# Reshaping a minibinder for RecR

The starting design is a helical minibinder of 74 residues, set against recombination protein RecR from a Myxococcota bacterium.

Target sequence: MQLESIERLILAFSTLPGIGKKSARRLTFFLLDHDPSLGKNLSEALLGVYESIDHCPQCGFYKTREEPCSLCSDLHRDTASLCVVSKIQDCIAIESSNAFLGQYHILGGTISPLDGVSPKDLRIDALFQRIADGSFTEIVLALDATVDGETTAQYLYSHLDGSDLRITRIAAGIPFGTELEYTDRITISRALNMRRDFSR

Starting binder: MREEFIKLFDEMIEAFKSGNSDKKDFLEYYEEMYEIIKEMREGDNGEEEKEIIKLYEELLTKFALQFVYLFDDQ

Modelled complex:
């Protein structure tokens, strides 16, 4: 007799980030060798999440189904500031800092040529419509300090520049338009800055 | 690694100017430059090297935007 159901559970655990095959086996055998209520409670919690949790259609945060979004419905939040993040986890991190009391917009990812993620795959059009429909005066771009995060931030900025909005970025290094010292980096930069010649 | 990055950057610019490059060609150059930056970040970096990595990330970001405008945001 093959122990197919045990192997399926091991495989299922091993698909989770940070859980390798050895850990997946250890978790599986722990559940089998202890009180069966542990496995039953785990199964019920997993299904419960899928049955009760949705994403807010406006901001993209987690919400309980058929209840208002806790962020968008919070009347104490500043309606003039909108913080744009790529992922829900970034929203949670900023919220935990207690440093921001405005509204959030979660894009659902970052623009990534390597991963095949284009602006149309993200909640970017929804963001532009929300900005057009609202009365925001400040947009905070809180995206990762990575190539993909910066690509996304600059894409958004290029579509928002020229409006009356104040566009800021969180924990920024050198701001846009800051002068650069010309040294050996300048020699390299000249060889590379010919990119403007692409005409588009 | 700096020399490799600059060589790929120059080759991509020349390929684009020639008008003979398609989406696949740009993505191949982009991927190679991206991997060079990743490898540079994994090394033990002094302040000068960190500044160069940041410059290369800025350049690659501009190519990602150009890629989007040319191939995705039409």
């Amino acid at each position: 007799m093959q122990l197919e159901s045990i192997e399926r559970l091991i495989l299922a655990f091993s698909t989770l980030p940070g859980i390798g095959k050895k850990s997946a086996r250890r978790l599986t055998f722990f559940l089998l060798d202890h009180d069966p209520s542990l496995g039953k409670n785990l199964s019920e919690a997993l299904l419960g999440v899928y049955e009760s949790i949705d994403h807010c259609p406006q901001c993209g945060f987690y919400k309980t189904r058929e209840e208002p979004c806790s962020l968008c419905s919070d009347l104490h939040r500043d309606t003039a500031s909108l913080c744009v993040v790529s992922k829900i986890q970034d929203c949670i991190a900023i919220e935990s800092s207690n440093a921001f009391l405005g509204q959030y917009h979660i894009l659902g990812g970052t623009i990534s040529p390597l991963d095949g993620v284009s602006p149309k795959d993200l909640r970017i059009d929804a963001l532009f419509q929300r900005i057009a429909d609202g009365s925001f005066t400040e947009i905070v771009l809180a995206l990762d300090a990575t190539v993909d995060g910066e690509t996304t931030a600059q894409y958004l900025y290029s579509h928002l520049d020229g409006s009356d909005l104040r566009i800021t970025r969180i924990a920024a290094g050198i701001p846009f338009g800051t002068e650069l010292e010309y040294t050996d980096r300048i020699t390299i930069s000249r060889a590379l800055n010919m990119r403007r010649d692409f005409s588009r | 690694m700096r020399e490799e990055f600059i060589k790929l950057f120059d080759e991509m610019i020349e390929a684009f100017k020639s008008g003979n490059s398609d989406k696949k060609d740009f993505l191949e150059y982009y991927e190679e430059m991206y991997e060079i930056i990743k490898e540079m970040r994994e090394g033990d970096n002094g302040e000068e090297e960190k500044e160069i990595i940041k410059l290369y990330e800025e350049l690659l970001t501009k190519f990602a935007l150009q890629f989007v405008y040319l191939f995705d945001d039409q």

The binder's second helix rests on the target's Pro113 and Leu114. Its third helix runs along the target's Val147, Glu150, Thr151, Gln154 and Tyr155 and reaches Ser118 and Pro119. Throughout, residues numbered above 100 are the target's and the rest are the binder's.

All structures and binding effects here are computed, and none has been tested by experiment. Each design is compared with the running best, initially the starting design.

## Design 1: F9V

Q: Phe9, in the first helix, has no lasting contact with the target. Does a smaller valine matter?

A: The design ranks better and becomes the running best. Val9 makes no steady contact either, but the pose shifts, and the binder's Tyr69 loses its contact with Tyr155 and its hydrogen bond to Ser158. The contacts do not explain the gain; altered packing within the binder might.

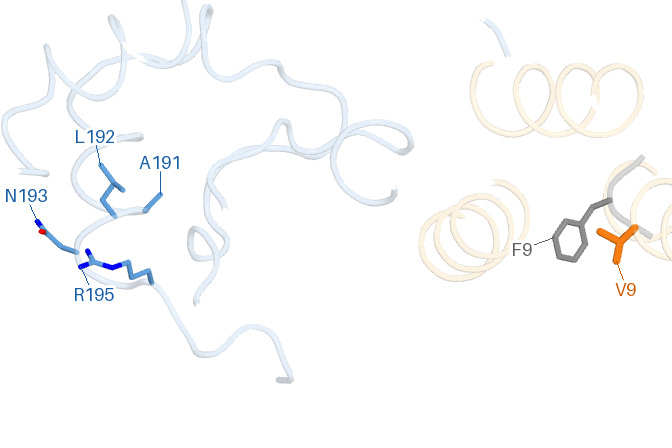
F9V near the target's Ala191, Leu192, Asn193 and Arg195, with the old side chain gray, the new one orange and target residues blue. These views use one predicted model apiece and draw its polar contacts as dashes; the text follows the consensus of the predictions, so the two can differ.

## Design 2: E31F and V68Y

Q: Glu31 touches the target's Leu114, and Val68 lies against Pro119 and Tyr155. What happens when both become aromatic?

A: The pair is predicted to be very harmful, and no reliable pose emerges. A ring may crowd either site, but the two effects cannot be separated.

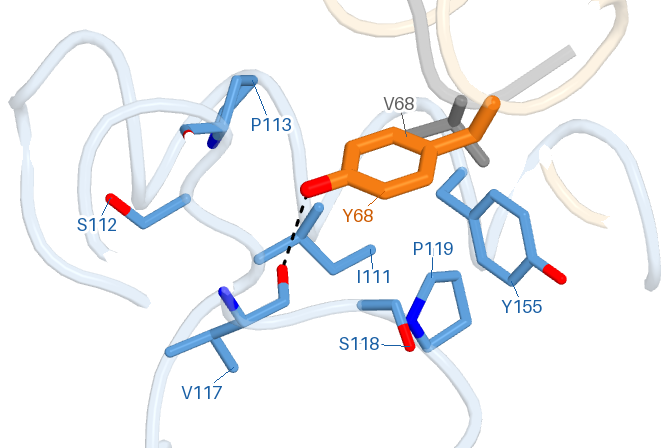
V68Y amid target residues including Pro113, Pro119 and Tyr155.

## Design 3: T61V and D72M

Q: Thr61 contacts the target's Glu150 and Thr151, while Asp72 contacts Ser118. How do nonpolar replacements fare?

A: Predicted affinity is higher, and both changes join F9V in the running best. Val61 keeps threonine's partners and adds Val147. Met72 stretches along Gly116, Val117, Ser118 and Pro119, while the binder's Asp73 now touches Tyr155 and hydrogen-bonds to it. Burying more nonpolar surface probably helps, though neither change can claim the credit alone.

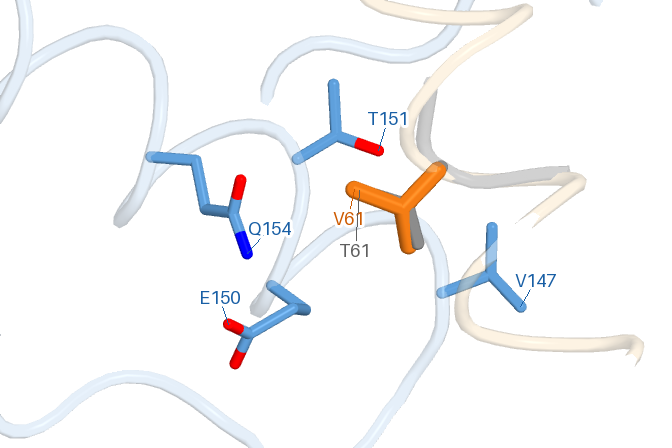
T61V beside the target's Val147, Glu150, Thr151 and Gln154.

## Design 4: D73L and Q74N

Q: In the binder's tail, Asp73 hydrogen-bonds to the target's Tyr155, and Gln74 grazes Lys120. What do leucine and asparagine do here?

A: The ranking is about level, so the running best stays. Leu73 gives up the hydrogen bond but rests against Pro119 and Tyr155, and Asn74 still only brushes Lys120. Nonpolar contact may compensate for the lost bond.

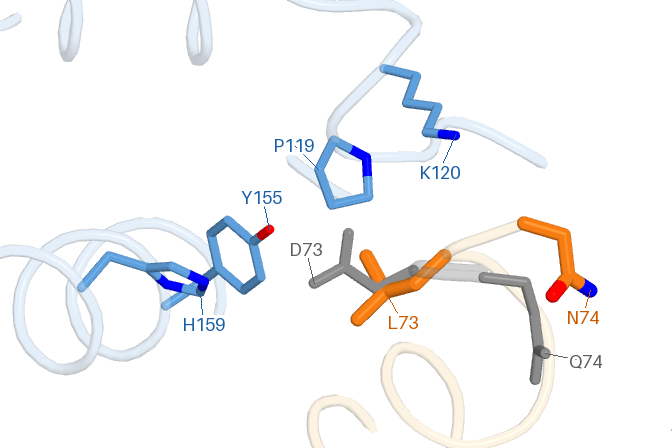
D73L and Q74N with the target's Pro119, Lys120, Tyr155 and His159.

## Design 5: E57K and V68I

Q: In the running best, Glu57 meets the target's Val147 and Phe176, and Val68 meets Pro119 and Tyr155. What follows from reversing one's charge and enlarging the other?

A: This design ranks worse and is dropped. Lys57 keeps only Phe176, while Ile68 adds Ile111 to valine's partners. Elsewhere, the binder's Tyr34 reaches Val147 and its Ala64 leaves Pro113. The lost contacts may outweigh the new ones.

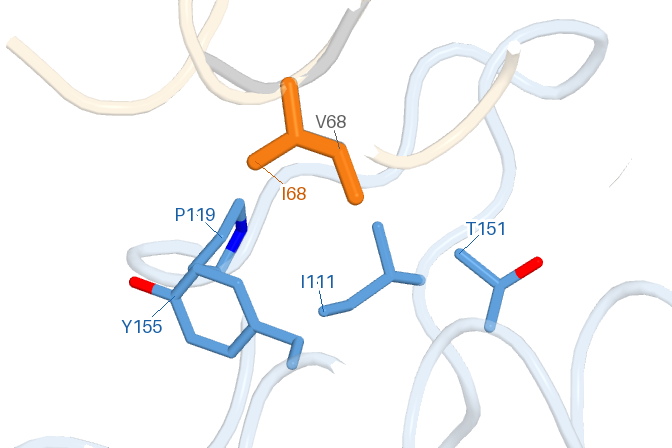
V68I among the target's Ile111, Pro119, Thr151 and Tyr155.

## Design 6: L65R and F67N

Q: Leu65 sits against the target's Thr151, Gln154 and Tyr155, and Phe67 against Pro113. What if both turn polar?

A: Predicted affinity is far lower, and the binder cannot be placed with confidence. The pair removes two hydrophobic side chains from the middle of the interface, where a charge or an amide is probably costly to bury.

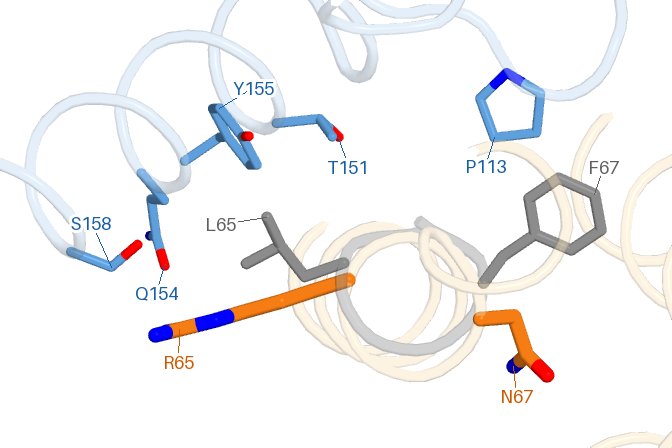
L65R and F67N laid onto the earlier pose, with the target's Pro113, Thr151, Gln154, Tyr155 and Ser158.

## Design 7: I13A

Q: Ile13, in the first helix, makes no steady contact with the target. What does trimming it to alanine do?

A: The change is predicted to be harmful and is not kept. Ala13 also stays off the target, so the contacts offer no explanation. Isoleucine may help support the binder's fold.

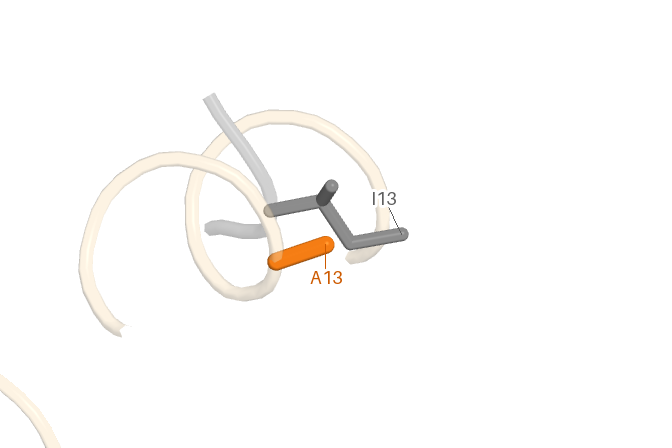
I13A, with no target residue close enough to draw.

## Design 8: E31D and M72N

Q: Glu31 touches the target's Leu114, and Met72 spans Gly116 through Pro119. How do two shorter side chains compare?

A: They rank worse, and the running best stands. Asp31 still touches Leu114, but Asn72 reaches only Ser118. Losing methionine's broad coverage is a plausible cause, although aspartate, a poorer helix former than glutamate, may contribute.

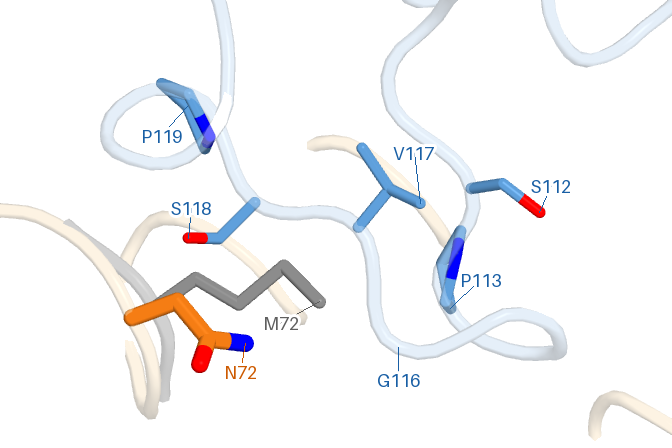
M72N beside the target's Ser112, Pro113 and Gly116 through Pro119.

## Design 9: E57N and V68M

Q: Glu57 contacts the target's Val147 and Phe176; Val68 contacts Pro119 and Tyr155. What comes of a neutral amide at the first and a flexible methionine at the second?

A: The design ranks far worse, and the pose shifts. Asn57 instead touches and hydrogen-bonds to Gln154, while Met68 moves to Pro113, Val117 and Ser118. The binder's Tyr30, Glu31 and Tyr34 all leave Leu114, which Leu27 picks up. Tyr30 now meets Val147 and hydrogen-bonds to Asp148. These new bonds apparently cannot make up for the original packing.

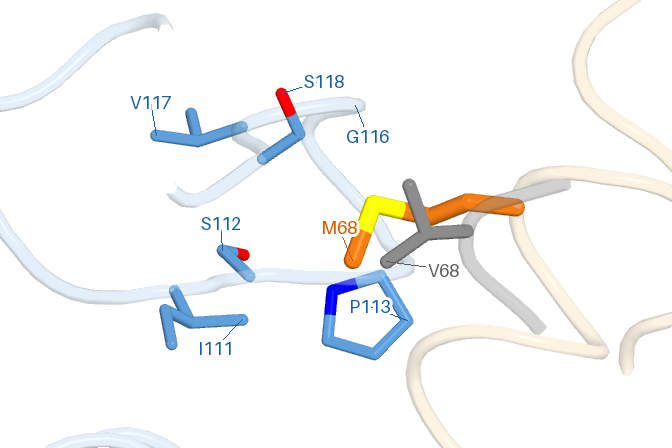
V68M with the old binder laid onto the new pose, near target residues including Pro113, Val117 and Ser118.

## Design 10: E57K

Q: Glu57 lies against the target's Val147 and Phe176. What does lysine do here on its own?

A: Alone, it is predicted to be very harmful. Lys57 retains Phe176 but loses Val147, even as the binder's Tyr34 gains that contact. Lysine and asparagine both give up Val147 and the negative charge, so either feature could matter. The milder loss in design 5 suggests that Ile68 partly offsets the lysine.

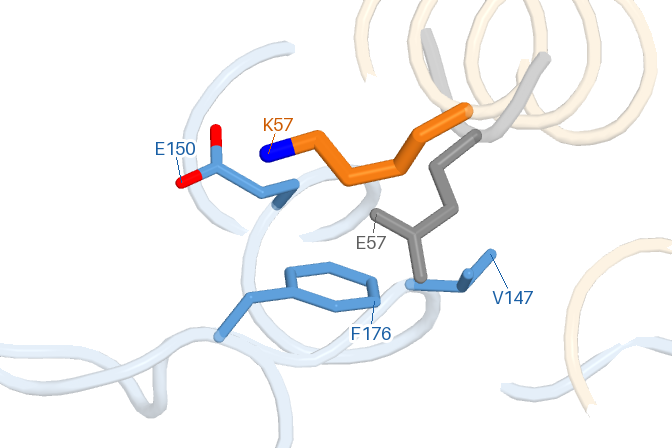
E57K with the target's Val147, Glu150 and Phe176.

## Design 11: E31I and L65Q

Q: Glu31 borders the target's Leu114, and Leu65 covers Thr151, Gln154 and Tyr155. What if the first turns nonpolar and the second polar?

A: Predicted affinity is much lower, with no dependable binding arrangement. Glutamine may cover this patch less well than leucine, but a branched isoleucine in the second helix could also be responsible.

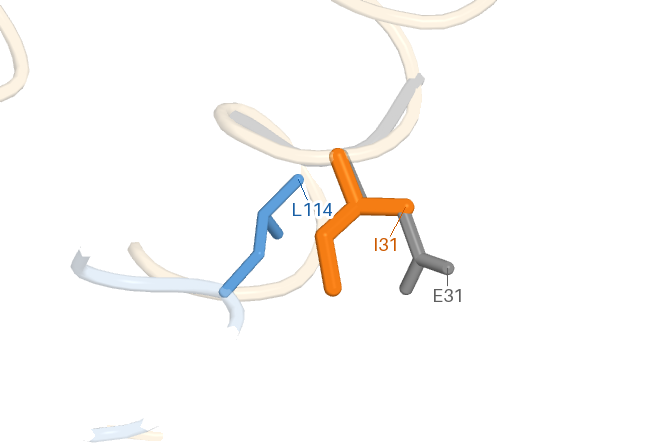
E31I laid onto the earlier pose, next to the target's Leu114.

## Design 12: Y34N and V61I

Q: Tyr34 rests on the target's Leu114, and Val61 on Val147, Glu150 and Thr151. How does shrinking the first and enlarging the second turn out?

A: The result ranks worse and is set aside. Asn34 still reaches Leu114, but Ile61 loses Thr151, and the binder's Ala64 loses Pro113. The extra carbon may nudge the third helix away, or asparagine may shield Leu114 less fully than a ring.

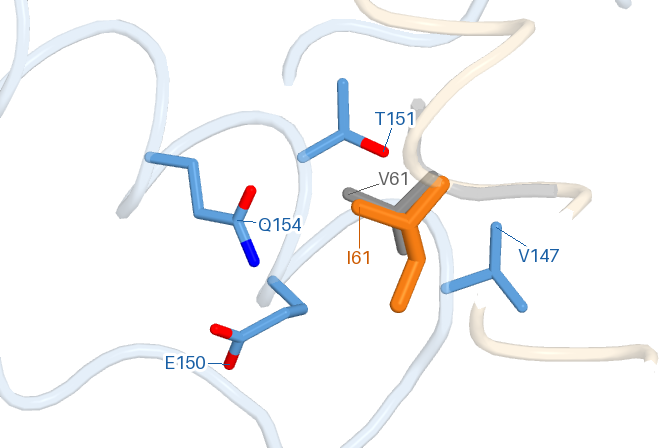
V61I facing the target's Val147, Glu150, Thr151 and Gln154.

## Design 13: A64T and L65W

Q: Ala64 touches the target's Pro113 and Thr151, and Leu65 touches Thr151, Gln154 and Tyr155. What happens when both grow?

A: The design ranks far worse, and its placement is uncertain. The third helix may lie too close to the target here to accept threonine's branch, tryptophan's rings or both.

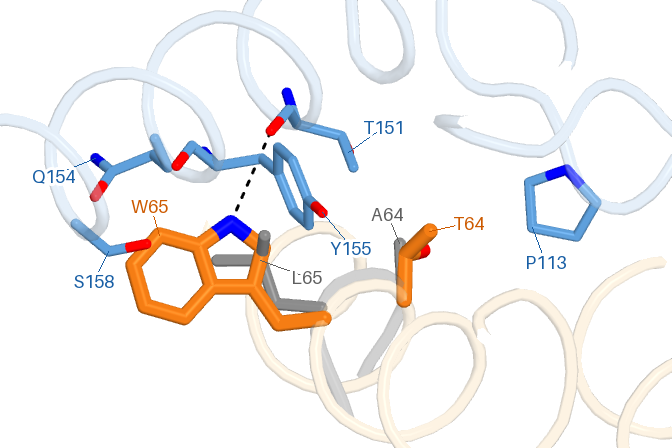
A64T and L65W with the target's Pro113, Thr151, Gln154, Tyr155 and Ser158.

## Design 14: Q74N

Q: Gln74 makes only glancing contact with the target's Lys120. What does shortening it do by itself?

A: The change is predicted to be harmless but brings no gain, so it is not adopted. Asn74 has no lasting target contact, and this terminal position seems to contribute little. That also suggests D73L is roughly neutral in design 4.

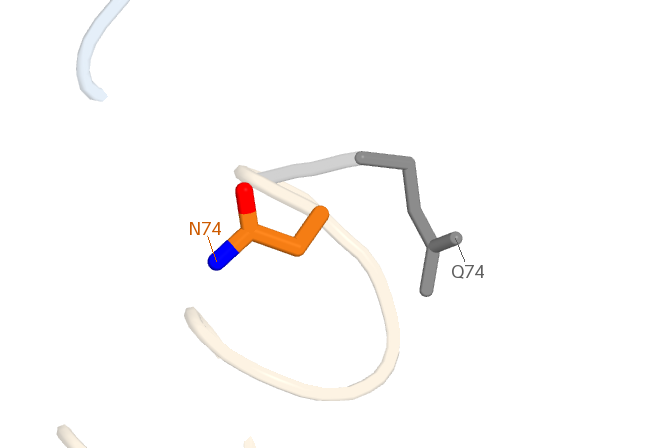
Q74N, with no target residue near enough to show.

## Design 15: V61R and L65A

Q: Val61 contacts the target's Val147, Glu150 and Thr151; Leu65 contacts Thr151, Gln154 and Tyr155. How do arginine and alanine compare?

A: Together they are predicted to be very harmful, leaving no trustworthy pose. Arginine could in principle pair with Glu150, but the two changes probably strip away too much close nonpolar packing.

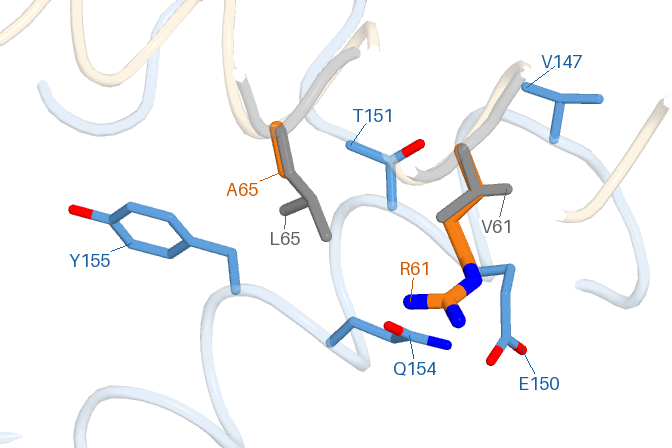
V61R and L65A laid onto the earlier pose, with the target's Val147, Glu150, Thr151, Gln154 and Tyr155.

## What RecR wants from a binder

The overall best is design 3, carrying F9V, T61V and D72M. It ranks far better than the start, and its interface is predicted with confidence.

Final binder: MREEFIKLVDEMIEAFKSGNSDKKDFLEYYEEMYEIIKEMREGDNGEEEKEIIKLYEELLVKFALQFVYLFMDQ

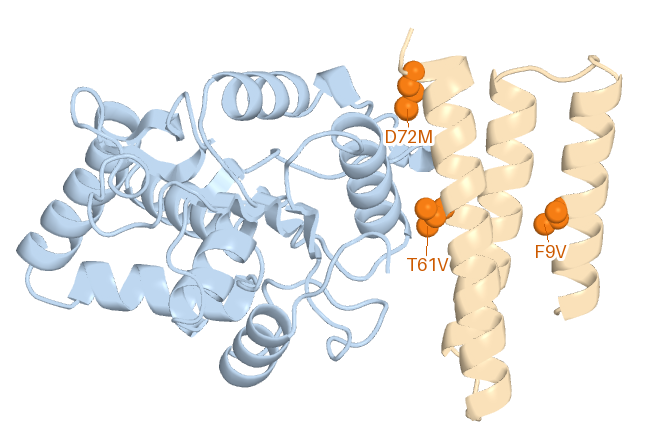
The final complex, with the target pale blue, the binder pale orange and the changed side chains as orange spheres.

The predictions favor a closely fitting, mostly nonpolar third helix. Leu60 and Val61 cover the target's Val147, a small Ala64 meets Pro113 and Thr151, and Phe67 rests on Pro113. Val68 meets Pro119 and Tyr155, and a long Met72 follows Gly116 through Pro119. Leu65 appears to be the right size and character for Thr151, Gln154 and Tyr155: every design replacing it loses a reliable pose, though each carries a second change.

On the second helix, Leu27, Tyr30, Glu31 and Tyr34 surround the target's Pro113 and Leu114, and Arg41 touches Phe176 and hydrogen-bonds to its backbone. Away from the interface, the predictions prefer valine to phenylalanine at position 9 and isoleucine to alanine at 13. The tail at 73 and 74 tolerates the changes tried.

The clearest single change to avoid is lysine in place of Glu57. The paired changes also argue against polar or bulky replacements at positions 61 to 68, and against shortening Met72.